Designing a nanobody against a phosphopantetheine-binding protein

The site on this Eubacteriales phosphopantetheine-binding protein poses a problem of mixed chemistry. Aromatic rings and a leucine lie among acidic, basic and polar side chains on helices and loops. A binder has to cover the greasy parts without stranding polar groups, which pay a price for leaving water. Nothing here has been assayed; the structures and all effects on binding come from a model.

Target sequence: MSETEKRVKDIWSEVFHTSDIALTDNFFEIGGDSIKGMQIITKLNQQLSFIEVTDFFEYQTIADIAAKIDQDYSWRE

Starting nanobody: EVQLVESGGGLVQPGGSLRLSCAASGRTSNTHLMGWYRQAPGKGRELVAGIRVFYDETGYADSVKGRFTISRDNAKNTLYLQMNSLRPEDTAVYYCAFRTAEYRGGRWYRADYWGQGTLVTVSS

A model of the two together, with the target as the first chain:
Amino acid sequence: MSETEKRVKDIWSEVFHTSDIALTDNFFEIGGDSIKGMQIITKLNQQLSFIEVTDFFEYQTIADIAAKIDQDYSWRE
Amino acid sequence: EVQLVESGGGLVQPGGSLRLSCAASGRTSNTHLMGWYRQAPGKGRELVAGIRVFYDETGYADSVKGRFTISRDNAKNTLYLQMNSLRPEDTAVYYCAFRTAEYRGGRWYRADYWGQGTLVTVSS
């Protein structure tokens, strides 16, 4: 589990009030709704990375959003 | 709004050293990247060094690895670039940049803030 995945999982766990979330669990399938979605987006933007609402609908798992964040903020170039 | 002010540029001989400073003021919460860029005359702006804030992870362009060091002082809200073993090809205007996430009008936006630049001239 990457450092970005750890931080994203922490944010999801706070919003869902459980740490029992797999990195591949789909946000909507585990009981996500518009309120939880906006809470997660806000926390991501405050703590970790710029994320748009449209990104969240494209990257619906912890693993997918973490990979996007790492791609967007790579300094290797 | 964030304001960035660079300082520390100047004229130096090859092999010399300079330390650049970038003082940040304003609302710097939600800053996720901090970086130094440079632009030589007639060329595009290029990344020199950066920090991913939440990891405190640094990265460098290949051309400056081992010679330049990026660092920050959170208490002073200041980003630094220590430039050692300077070469004529390092001559450029150096810019400090912060990438933030900002909420306005019900949406999140990426905002990039730039300083005015500080000139570094390495003259053989």

Numbering runs sequentially along each chain, without an antibody scheme. Every edit is to the binder, and each variant is compared with the parent, the best design so far.

1. In CDR2, Arg52 forms a salt bridge with target Asp70 and lies against Tyr73 and Trp75. True or false: R52Y would boost affinity. Prediction: false; affinity goes down. The model cannot place this variant reliably. Tyrosine might suit the rings, but it cannot replace the charge pairing.

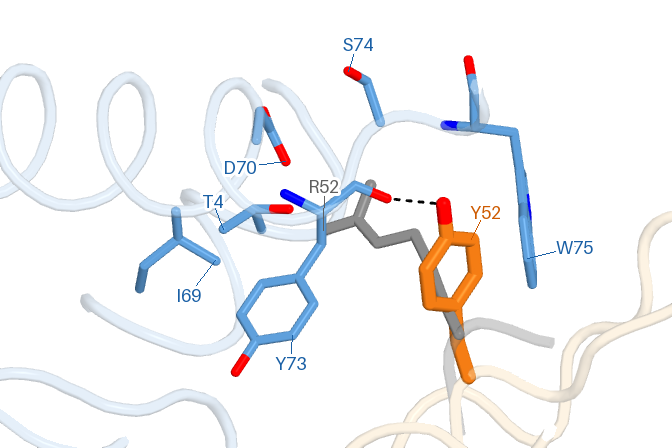
R52Y near target Asp70, Tyr73 and Trp75, with the old side chain gray, the new one orange and target residues blue. These views use one predicted model apiece and draw its polar contacts as dashes; the discussion ignores those that don't recur across predictions.

2. Arg110 in CDR3 rests on target Phe50. Is the interaction likely to be reinforced by R110K? Prediction: no, likely left as is. Lysine keeps that contact, though binder His32 loses its hydrogen bond to the target's Leu48 backbone. Either long, positive side chain seems adequate.

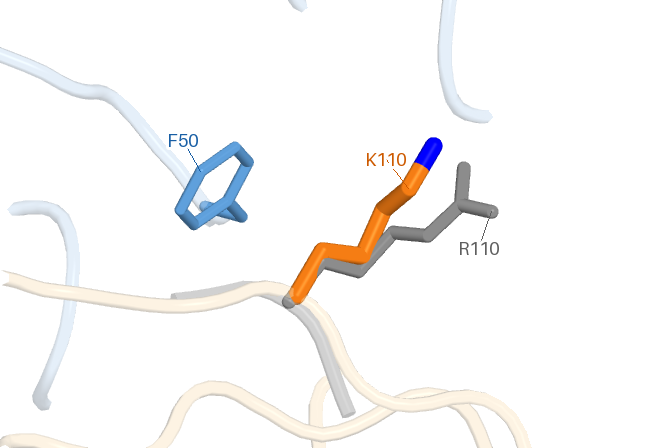
R110K beside target Phe50.

3. His32 in CDR1 hydrogen-bonds to the backbone of target Asn45 and Leu48, and touches Leu48, Ser49 and Tyr73. Does H32N tend to improve or spoil binding? Prediction: it seems to do neither. Asparagine only grazes the target, but new CDR2 contacts with target Thr4, Arg7 and Gln47 may compensate.

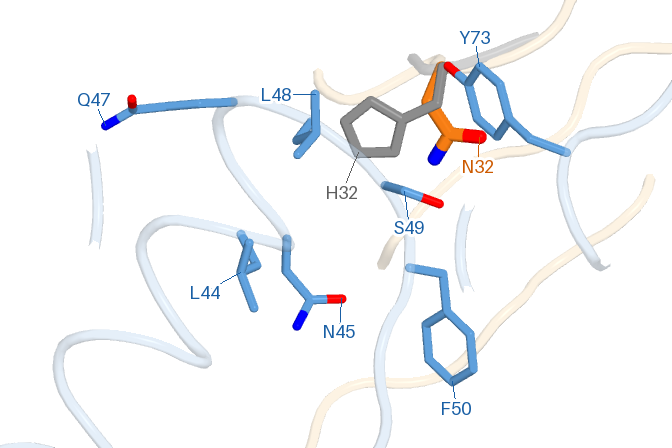
H32N near target Asn45, Leu48, Ser49 and Phe50.

4. Tyr109 in CDR3 just brushes target Phe50. Where does the Y109N variant land relative to the parent? Prediction: on par. Asparagine is equally peripheral, suggesting the ring contributes little. Binder His32 shifts from target Leu48 and Tyr73 toward Asn45 and Phe50.

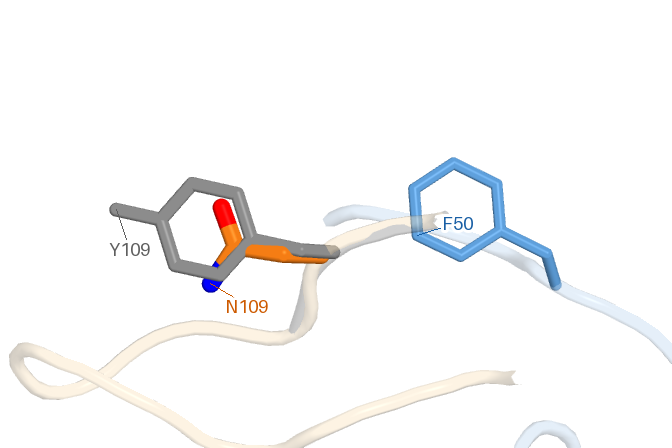
Y109N beside target Phe50.

5. Leu33 in CDR1 contacts target Tyr73 and Trp75, while Ala101 in CDR3 contacts Asn45 and Phe50. How does affinity change with L33F plus A101H? Prediction: it falls. No dependable pose emerges. Both edits add bulk and may crowd the interface, but their effects cannot be separated.

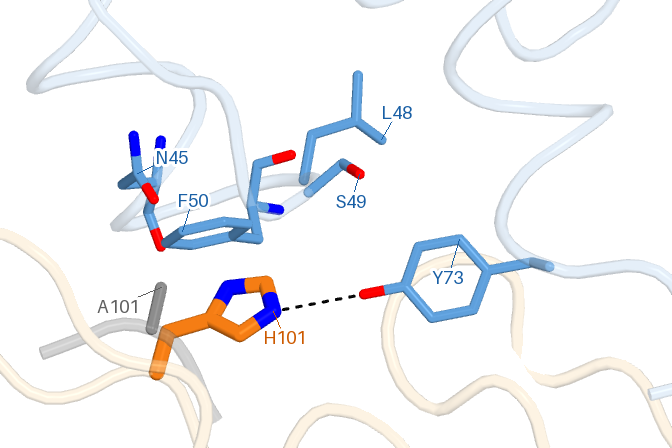
A101H near target Asn45 and Phe50.

6. Trp108 in CDR3 spans target Thr42, Asn45, Gln46 and Phe50. True or false: W108Y would strengthen binding. Prediction: false; affinity goes down. The variant's position on the target is uncertain. Tyrosine's smaller ring probably covers this patch less well than the broad indole.

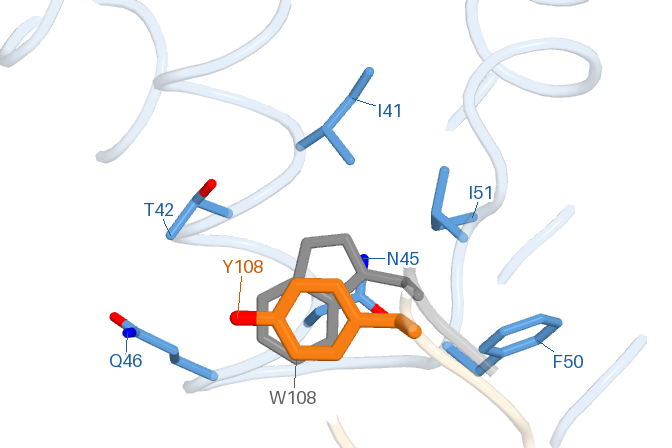
W108Y near target Thr42, Asn45, Gln46 and Phe50.

7. Binder Arg52 pairs with target Asp70 beside Tyr73 and Trp75. Is R52D likely to reinforce the interaction? Prediction: no, likely undermined, and severely. The model finds no trustworthy arrangement. Reversing the charge presumably turns attraction to Asp70 into repulsion.

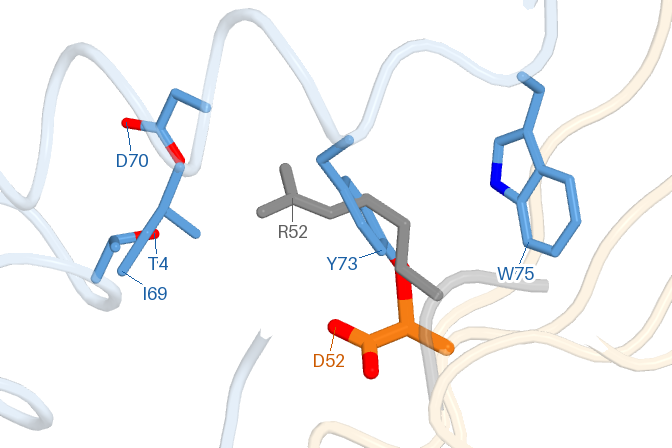
R52D near target Asp70, Tyr73 and Trp75.

8. Binder Tyr109 makes only glancing contact with target Phe50. Does removing its hydroxyl through Y109F improve or spoil binding? Prediction: apparently neither. Phenylalanine stays at the margin, so the hydroxyl looks dispensable. Binder His32 loses its bond to the target's Leu48 backbone.

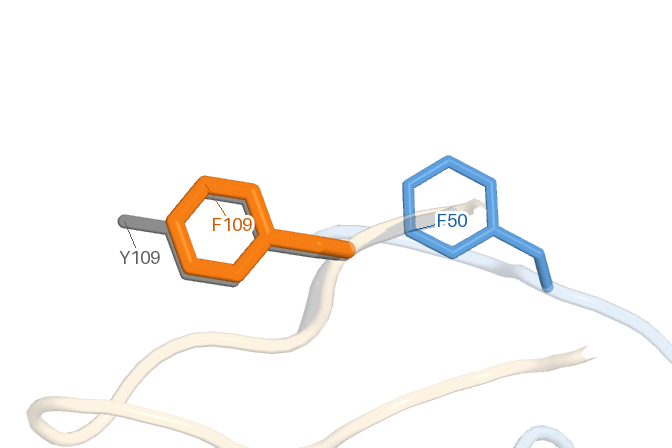
Y109F beside target Phe50.

9. Binder His32 bonds to the backbone of target Asn45 and Leu48, and binder Arg52 bridges to Asp70. Where does a variant with H32E and R52V land? Prediction: far below the parent. Its pose is unresolved. Losing the salt bridge is a plausible cause, and glutamate may sit badly near backbone carbonyls, but neither edit is isolated.

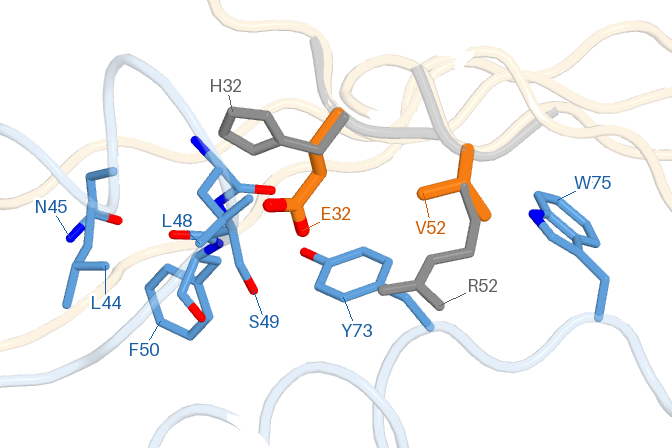
H32E and R52V, laid onto the earlier design's pose, near target Asn45, Leu48, Tyr73 and Trp75.

10. Tyr55 in CDR2 touches target Glu3 and Thr4, hydrogen-bonding to Thr4's side chain and backbone. What does Y55I do to affinity? Prediction: it rises, and this variant becomes the parent. Isoleucine keeps only the Glu3 contact. Binder Arg52 now bonds to target Thr4, and binder His32 trades the target's Leu48 backbone for that of Phe50. The smaller side chain may let its neighbors settle better.

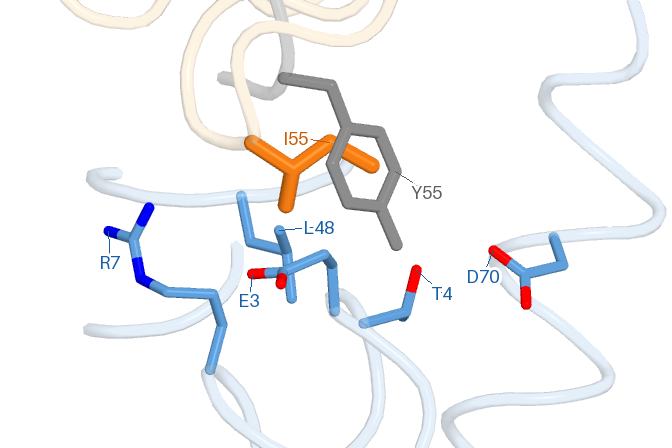
Y55I near target Glu3, Thr4 and Arg7.

11. Binder Arg52 now engages target Thr4, Asp70, Tyr73 and Trp75, while binder Arg110 rests on Phe50. True or false: R52I with R110K would boost affinity. Prediction: false; affinity goes down. Lysine holds Phe50, and isoleucine still meets both its aromatic neighbors but loses the salt bridge and hydrogen bond. Since R110K alone is neutral in the earlier parent, R52I is the likelier cause.

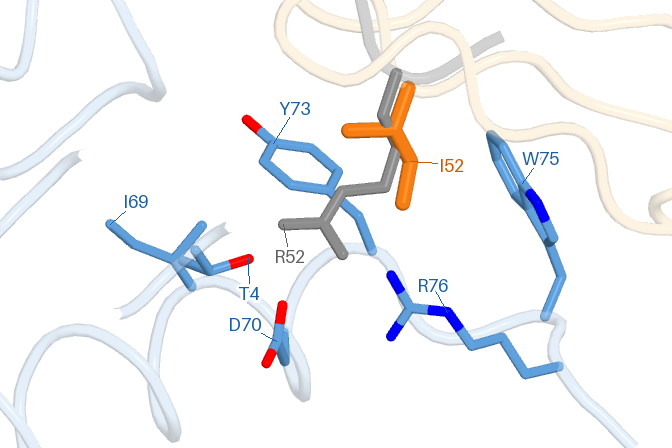
R52I near target Thr4, Asp70, Tyr73 and Trp75.

12. Binder Tyr109 still skims target Phe50. Is a positive charge, introduced by Y109R, likely to reinforce the interaction? Prediction: no, likely left as is. Arginine scarcely reaches the ring either, and probably stays largely in water.

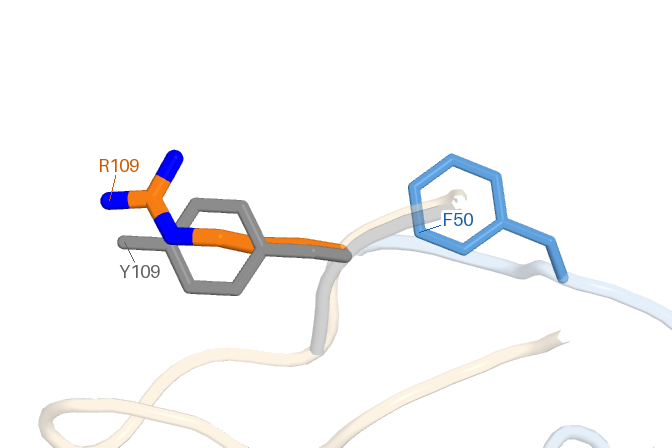
Y109R beside target Phe50.

13. Asn30 in CDR1 lightly touches target Asn45 and Gln46, and Gly50 in CDR2 hardly reaches Trp75. Do N30I and G50Q together improve or spoil binding? Prediction: they tend to improve it, and both pass into the new parent. Ile30 lies against target Gln46; Gln50 meets target Trp75 and hydrogen-bonds to the Tyr73 backbone. Trp75 gains binder Ala61 as a neighbor while losing Leu33 and Arg52. Both edits plausibly fill unused space, though neither can be credited alone.

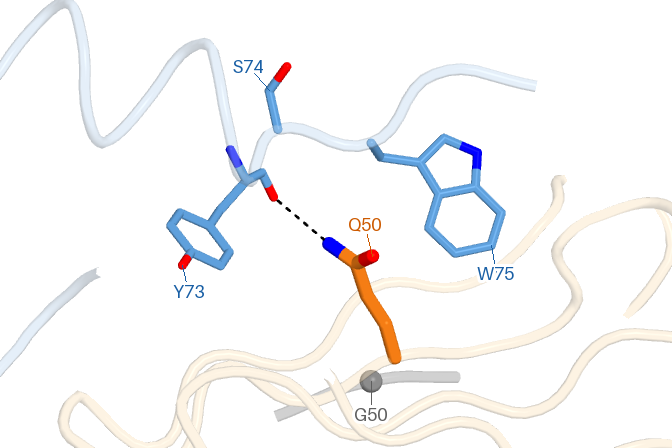
G50Q near target Tyr73 and Trp75.

14. Binder Tyr109 remains at the fringe of target Phe50. Where does the Y109L variant land relative to the parent? Prediction: on par. Leucine makes the same faint contact, and binder His32 slips off target Tyr73. This position appears too remote for its chemistry to matter much.

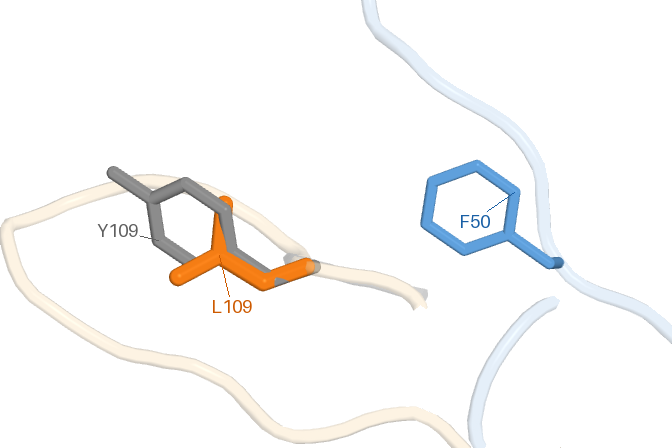
Y109L beside target Phe50.

15. Binder Leu33 now touches only target Tyr73. How does affinity respond to L33A? Prediction: it rises, making this variant the parent. Alanine retains the contact. Binder Gln50 now also presses against Tyr73, though His32 leaves it, and the backbone of framework Leu47 hydrogen-bonds to target Trp75. Trimming the side chain may let these target rings nestle closer.

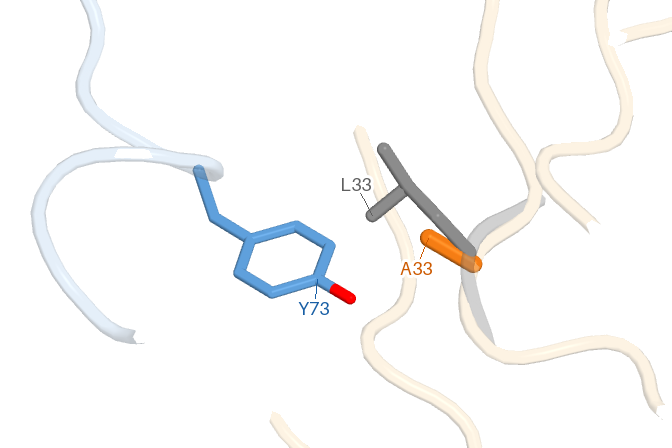
L33A beside target Tyr73.

16. Phe54 in CDR2 lies against target Gln47 and Leu48, and its backbone hydrogen-bonds to Arg7. True or false: F54E would boost affinity. Prediction: false; affinity goes down. Glutamate keeps these contacts but forms no salt bridge with Arg7, and binder His32 shifts from target Phe50 back to the Leu48 backbone. A carboxylate is probably a poorer neighbor for leucine than a phenyl ring.

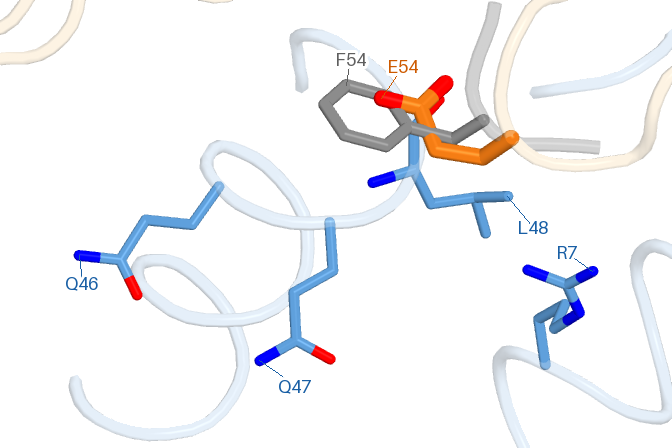
F54E near target Arg7, Gln47 and Leu48.

The best design overall is variant 15, carrying N30I, L33A, G50Q and Y55I. It is predicted to bind far better than the starting nanobody, with a confidently modelled interface.

Final sequence: EVQLVESGGGLVQPGGSLRLSCAASGRTSITHAMGWYRQAPGKGRELVAQIRVFIDETGYADSVKGRFTISRDNAKNTLYLQMNSLRPEDTAVYYCAFRTAEYRGGRWYRADYWGQGTLVTVSS

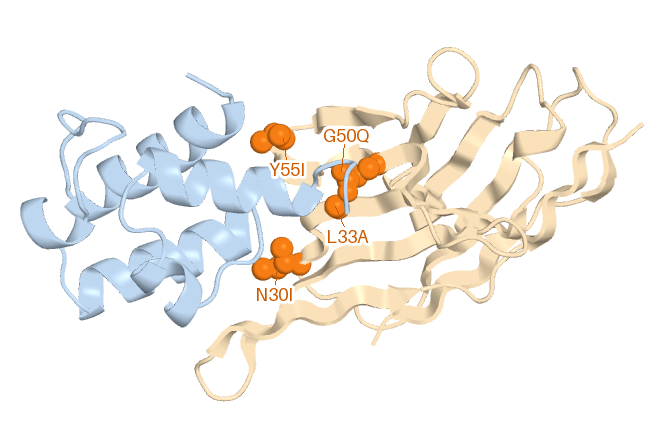
The final complex, with the target pale blue, the binder pale orange and side chains that differ from the start as orange spheres.

What does this target want from a binder? The predictions favor arginine at 52, pairing with target Asp70 and bonding to Thr4; tryptophan at 108, covering target Thr42, Asn45 and Gln46; and phenylalanine at 54, against target Leu48. Around target Tyr73 and Trp75, they favor a small residue at 33 alongside glutamine at 50, the latter tested only with isoleucine at 30. At 55, isoleucine is preferred to tyrosine.

Binder His32 bonds to the target backbone, though asparagine is tolerated there in the starting design. Arg110 touches target Phe50 and finally also pairs with Asp72, despite nearby Lys68; lysine does equally well in the starting design. Position 109 accepts every replacement tried. The predictions argue against removing or reversing the charge at 52, shrinking the ring at 108, placing an acid at 54, or enlarging 33 and 101 together.